Side-chain swaps in a minibinder against a tautomerase-like protein

Target, a 4-oxalocrotonate tautomerase-like domain-containing protein from Pseudomonadota: MPIIRITVPEGTELSKKDIIRTEIKSAVLRTLAPKETKYDYVSVSEAHGVIGDGLPVVDVDLRPGREAERKKALVDAIARILFDALNVDSKDIYVLFRENVAENHYTGGSPLPEWKPASHLDSSDQ

Starting design, a three-helix minibinder of 64 residues: SSEEEEAEARREARENIRELEQNGWEEEFQAFLEAYLERNGVDYATDAEFNEIFEEWMEARAAQ

This is the structural model for those sequences.
Amino acid sequence: MPIIRITVPEGTELSKKDIIRTEIKSAVLRTLAPKETKYDYVSVSEAHGVIGDGLPVVDVDLRPGREAERKKALVDAIARILFDALNVDSKDIYVLFRENVAENHYTGGSPLPEWKPASHLDSSDQ
Amino acid sequence: SSEEEEAEARREARENIRELEQNGWEEEFQAFLEAYLERNGVDYATDAEFNEIFEEWMEARAAQ
Repeated sequence: MPIIRITVPEGTELSKKDIIRTEIKSAVLRTLAPKETKYDYVSVSEAHGVIGDGLPVVDVDLRPGREAERKKALVDAIARILFDALNVDSKDIYVLFRENVAENHYTGGSPLPEWKPASHLDSSDQ
Repeated sequence: SSEEEEAEARREARENIRELEQNGWEEEFQAFLEAYLERNGVDYATDAEFNEIFEEWMEARAAQ
């Protein structure tokens, strides 16, 4: 169950924050392939001031095991979404993946199982 | 243009996500999405593919 936190500049319109939340939710489902029931994996918050060379900043907390290709696909999706919503160049977007072992994630009072990719079934690979 | 097509796909994906949330269908659709990706031998989908998978799922749902 990945948790995505997007920090945007103070004063970002509510309609833009909703677009960001909803589109990043779709990107998470189609790239990171979460396997557990989730109501909302994505939150958008405003920050007062400047962080490093500016906002936005994206934090991704997840279990280990997602392939680099999945993470890259998510990073590229986030960059497109934030460019369209906030007019931010991809060079100015910071995305941090923080992997933590499955047993350190709890939902409903129980730890999560390990995340594993679906097996490739050969219809186009071979 | 391909930028316009991609932007339209993202807008459609927003609407599909809102529909999943409004009806409480996230778990059921996620299981279908994972089965689709496994069956087709891919690790992830584009926005356009996500929308196609959503439409296929809606059709399968309506046929039940």

The site centred on the target helix running from D18 to T31, which offered charged side chains (D18, R21, E23, K25, R30) alongside nonpolar ones (I19, L29). It extended into the following loop and across to a second stretch from E67 to D84. All structures and binding effects described here were computed, and none was measured. Each round started from the working design, meaning the best one up to that point.

Round 1 combined E21K in the binder's first helix with L33F in its second, and computed binding went down sharply. Binder E21 had formed salt bridges with target R21 and K25, while binder L33 only grazed target L29 and R30. The variant could not be placed reliably on the target. A lysine facing positive residues was a plausible cause, though the larger ring at position 33 may also have contributed.

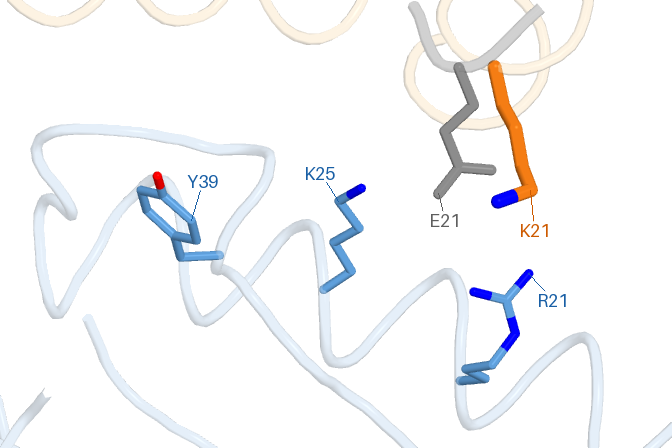
E21K near target R21, K25 and Y39, with the old side chain in gray, the new one in orange and target residues in blue. Here and below, any dashes link polar atoms that lie close in one sampled model; the description keeps to bonds found in a majority of the models.

Round 2 paired R14K with E38S, and the predicted effect was strongly negative. In the first helix, binder R14 had lain against target I19, T22 and E23, forming a salt bridge with E23. In the second, binder E38 had touched target A118 and S119. No dependable model of the complex emerged, and the loss could not be assigned to either swap.

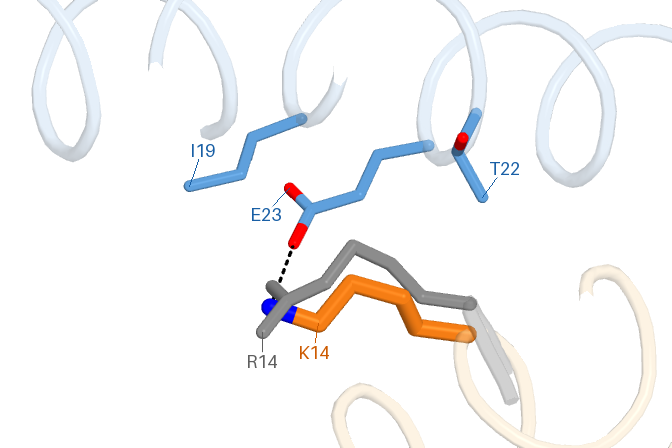
R14K beside target I19, T22 and E23.

With Y44E in round 3, predicted binding was reduced. Binder Y44, in the loop between the second and third helices, had rested against target T31, E69 and A73; glutamate kept only A73. Nearby backbone hydrogen bonds, from binder D43 to target R70 and binder A45 to target R30, also disappeared, although new contacts formed with target E36 and T37. The aromatic ring probably helped seat the whole loop.

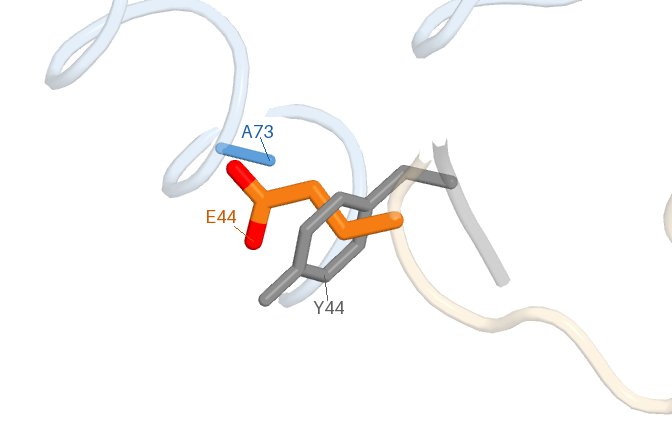
Y44E near target A73, with the old binder laid onto the new pose.

Round 4 tried D47Y in the third helix, and predicted affinity fell. Binder D47 had formed a salt bridge with target R30. Tyrosine instead lay against target S26 and R30 and hydrogen-bonded to the backbone of E23, while binder F50 gained contact with target S26. These additions did not explain the decline, though the ring may have been too bulky for the position.

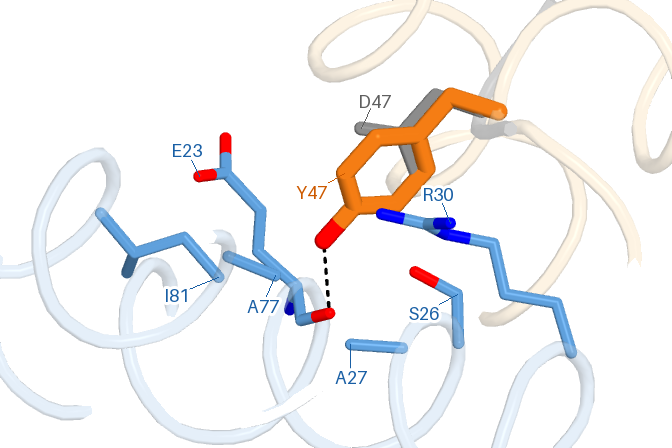
D47Y among target E23, S26, A27, R30, A77 and I81.

R14V and Q30V came together in round 5, and computed binding dropped steeply. Valine at binder position 14 could not reproduce arginine's salt bridge with target E23. At position 30, in the second helix, it replaced a glutamine that had touched target L29 and P34. The bound arrangement became uncertain, and the two swaps' effects could not be separated.

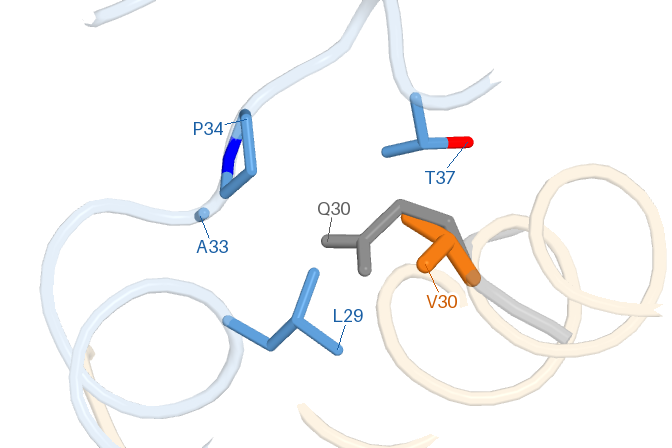
Q30V beside target L29, A33, P34 and T37.

Round 6 made R14Q alone, and predicted binding was greatly reduced. Glutamine is polar but shorter than arginine and uncharged, and again no reliable complex was obtained. Changing binder R14 was thus enough to cause a large loss, suggesting that its reach across target I19 and T22 and its pairing with E23 mattered. The same cause could have operated in rounds 2 and 5.

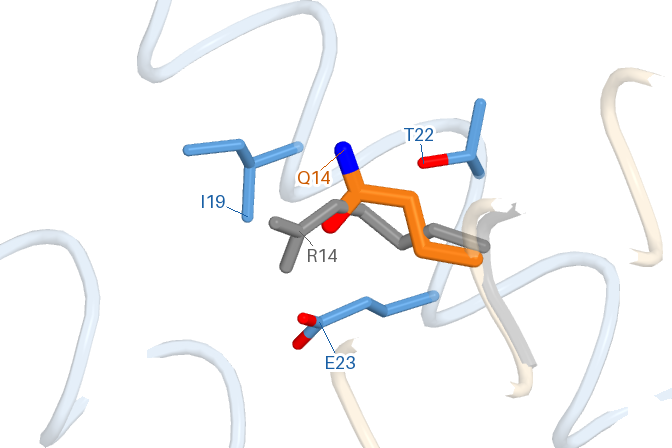
R14Q beside target I19, T22 and E23.

T46D, in round 7, left predicted binding essentially unchanged. Both threonine and aspartate at this binder loop position only brushed target R30. The added negative charge made no salt bridge, so merely being near an arginine seemed insufficient. The working design kept T46.

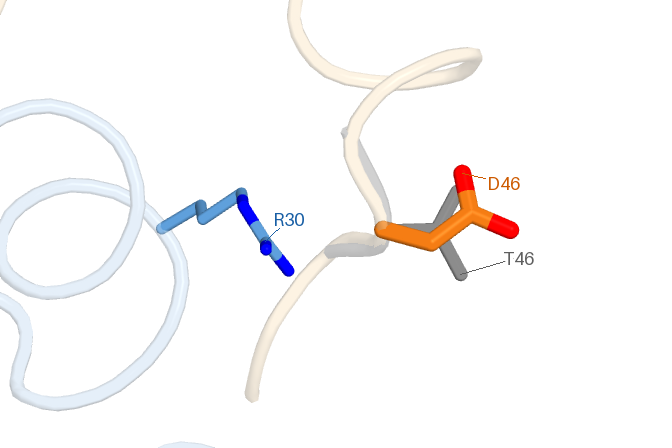
T46D near target R30.

For round 8, I17Q was combined with T46W, and predicted affinity fell a long way. Binder I17, in the first helix, had nestled against target T22, K25 and S26, whereas binder T46 was peripheral. The variant had no trustworthy placement. Either a polar group at position 17 or a large ring in the loop could have been responsible.

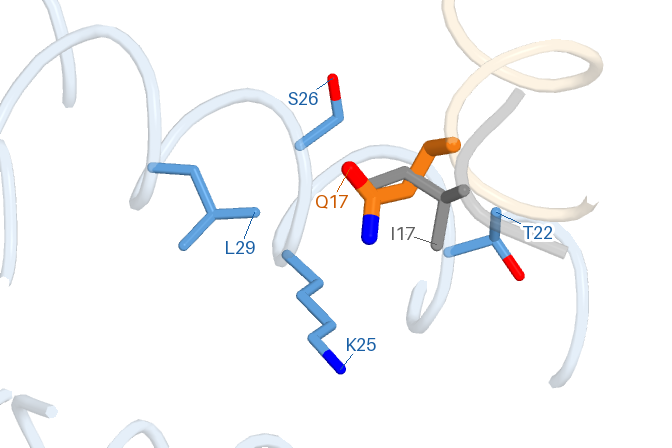
I17Q beside target T22, K25, S26 and L29.

Round 9 tested R10H, with a strongly negative predicted effect. From the first helix, binder R10 had made salt bridges with target E23 and D84, despite lying close to the like-charged target R80. Histidine is shorter and mostly neutral, so it probably could not link those acids. Its contacts could not be read, because the modelled complex was too uncertain.

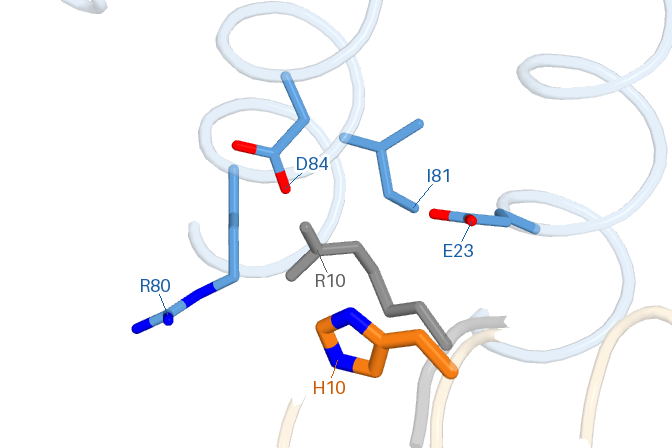
R10H among target E23, R80, I81 and D84.

Round 10 introduced D47P, and computed binding went up. Binder P47 rested against target R30 in place of the salt bridge, and binder R10 no longer crowded target R80, although binder E6 now lay near the like-charged target D84. Binder F50 gained contact with target S26, but it had done so with D47Y too. Proline is compact and often suits the start of a helix, which may explain how it differed from tyrosine. P47 entered the working design.

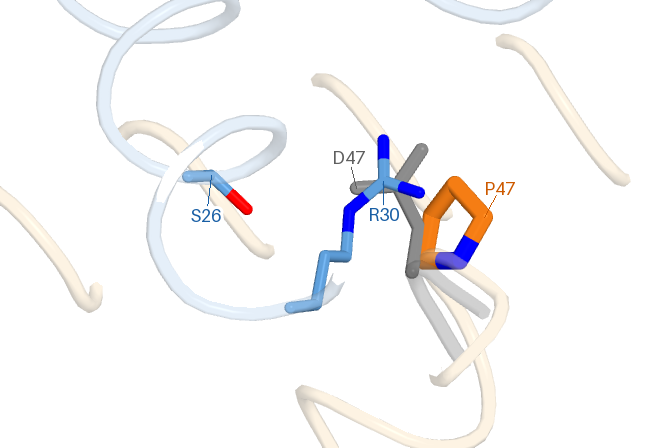
D47P beside target S26 and R30.

After R10K in round 11, predicted affinity fell sharply. In the working design, binder R10 paired with target E23 and D84 and touched I81. Lysine preserved the charge, yet gave no credible bound structure. Together with R10H, this suggested a need for arginine's long side chain and broad guanidinium group, which can donate hydrogen bonds in several directions.

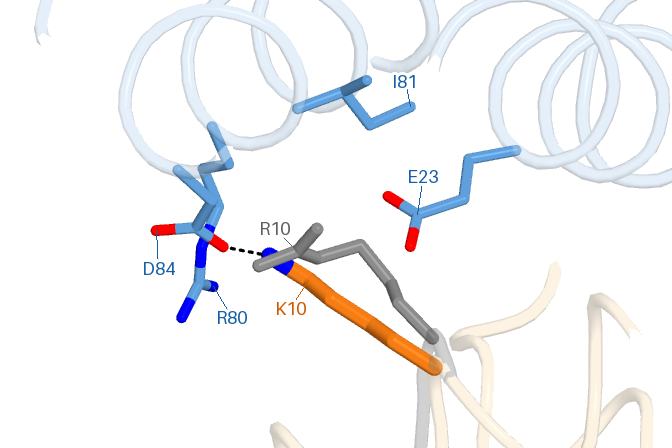
R10K among target E23, R80, I81 and D84.

Round 12 made R11K, one residue along, and computed binding stayed about level. Arginine and lysine at binder position 11 each had only marginal contact with target E23. The exchange that was so costly next door was tolerated here, presumably because this side chain did little at the interface. R11 was retained.

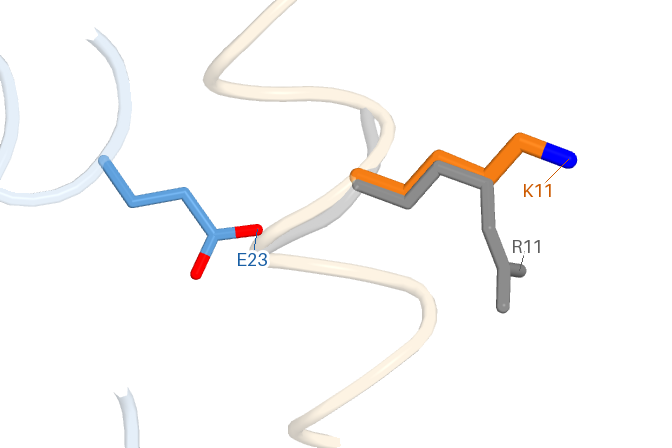
R11K near target E23.

I17E and Q30M were tested in round 13, and predicted binding was much reduced. Binder E17 gained a salt bridge with target K25 and contact with L29, but lost T22. Binder M30 touched target L29 and A33, giving up glutamine's hydrogen bond to the L29 backbone and its contacts with P34 and T37. Binder L33 also lost touch with target L29, and binder A45 lost a hydrogen bond to target R30. Whichever swap did the harm, the new salt bridge did not offset it.

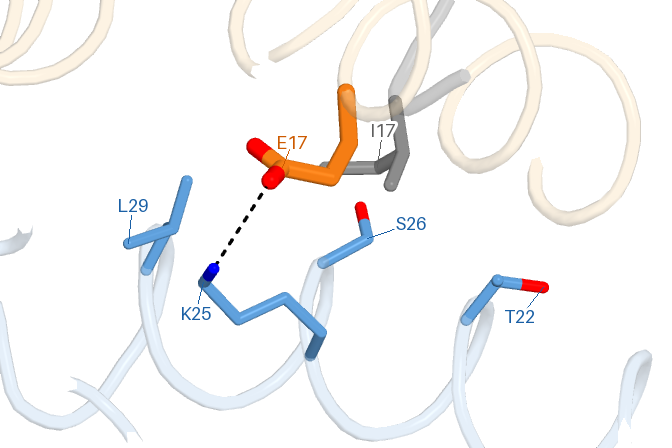
I17E beside target T22, K25, S26 and L29.

Round 14 joined R18E to W57F, and computed binding went far down. Binder R18, in the first helix, had formed a salt bridge with target D18 and leaned on T22; glutamate kept only a faint contact with T22. Neither residue at binder position 57, in the third helix, touched the target consistently. Charge reversal was the likelier cause, but an effect of W57F on the binder's fold could not be excluded.

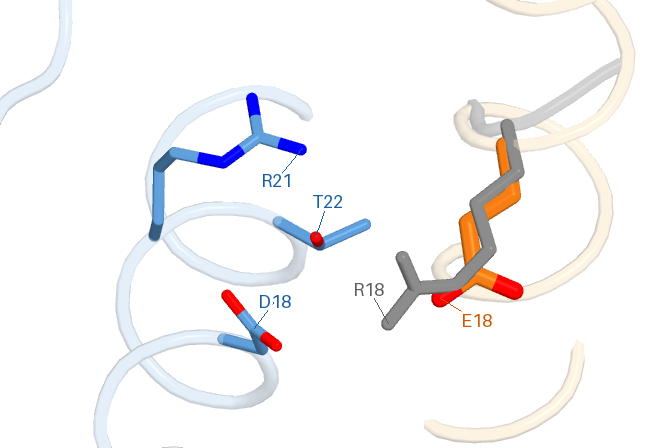
R18E near target D18, R21 and T22.

The swap in round 15 was E21D, and its predicted effect was negative. Binder E21 had paired with target R21 and K25 and also lain along K25. Aspartate kept only the K25 salt bridge, and binder F50 lost contact with target S26. The charge was the same, so the missing methylene group apparently cost useful reach.

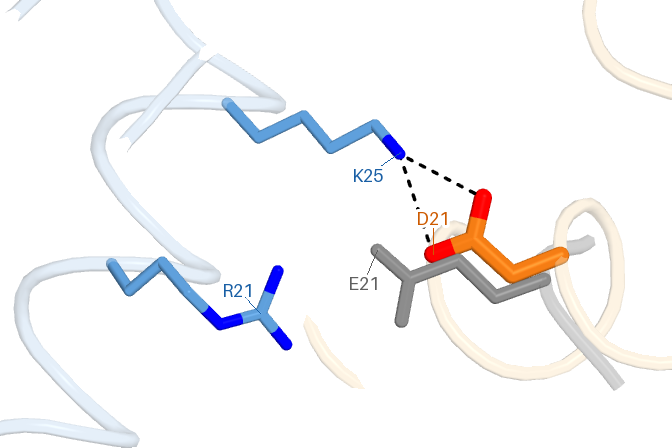
E21D beside target R21 and K25.

Round 16 brought A7R and I17M into the first helix, and predicted affinity rose. Binder A7 had scarcely reached target D84, whereas arginine lay against it and formed a salt bridge. Binder M17 retained isoleucine's contacts with target T22, K25 and S26 and extended to L29, as a longer, flexible nonpolar chain might. Binder F50 lost contact with target S26. Both swaps were carried forward, though their separate contributions remained unknown.

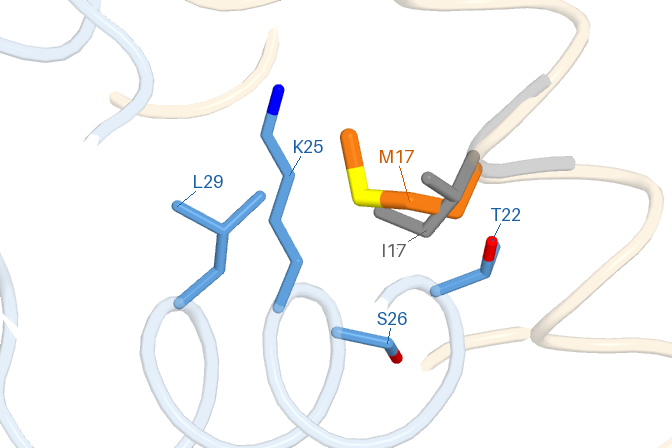
I17M beside target T22, K25, S26 and L29.

With E26S in round 17, computed binding went down. Binder E26, in the second helix, had a salt bridge with target K25, while serine only skimmed target T37. K25 therefore seemed to benefit from this acidic partner as well as from binder E21.

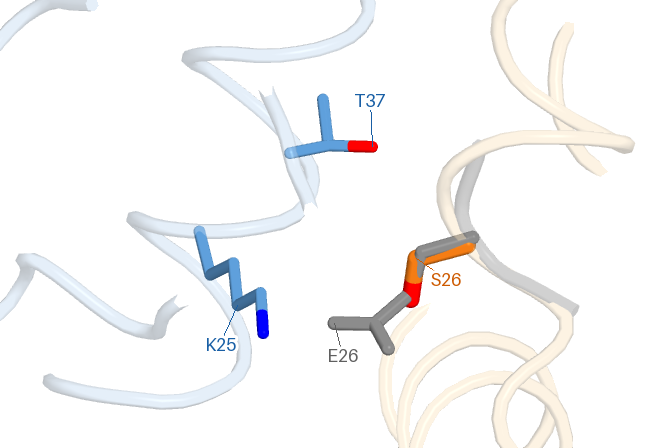
E26S near target K25 and T37.

Round 18 made D43L in the binder loop, and predicted binding was improved. Binder D43 had a salt bridge with target R70 but sat close to the acidic target E67 and E69. Leucine lay against all three and preserved the backbone hydrogen bond to R70. Relief of repulsion, along with the added nonpolar contact, probably outweighed the lost salt bridge. L43 was kept.

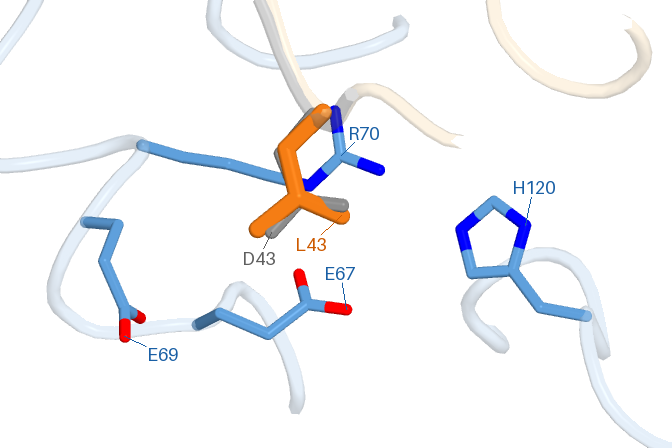
D43L among target E67, E69, R70 and H120.

The best design carried A7R, I17M, D43L and D47P. Its predicted binding was far better than that of the start, and its interface was modelled with confidence.

Final design: SSEEEEREARREARENMRELEQNGWEEEFQAFLEAYLERNGVLYATPAEFNEIFEEWMEARAAQ

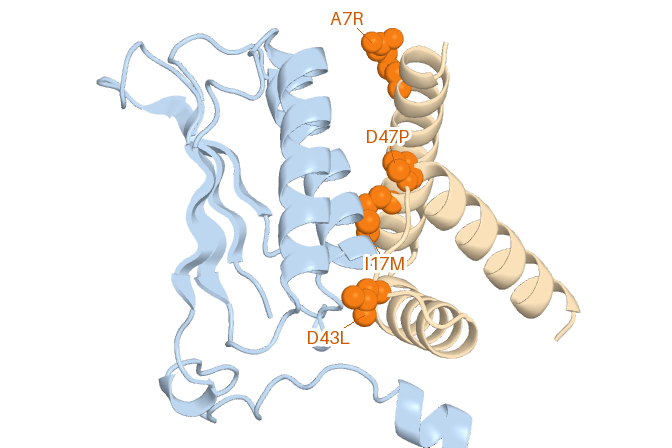
The whole final complex, with the target in pale blue, the binder in pale orange and side chains that differ from the start as orange spheres.

For this target, the predictions favored long, charge-matched side chains along the binder's first helix. The clearest needs were binder R10, linking target E23 and D84, and binder R14, reaching target E23 beside I19 and T22; every variant that replaced either fared far worse. Glutamate was preferred at binder positions 21 and 26, facing target R21 and K25. Evidence from paired swaps more tentatively supported binder R7 opposite target D84, binder R18 opposite target D18, nonpolar M17 across target T22 to L29, and binder Q30 at the backbone of target L29.

Around the binder loop, the predictions favored uncharged side chains: leucine at 43 against target E67, E69 and R70, tyrosine at 44 against target T31, E69 and A73, and proline at 47 against target R30. Binder positions 11 and 46 each tolerated a modest change. The things to avoid were shortening the charged side chains that made salt bridges, placing acids at binder positions 43 or 44 near target E69, and putting a bulky ring at 47. A salt bridge was not always worth keeping, since computed binding went up at both 43 and 47 when one gave way to a suitable nonpolar contact.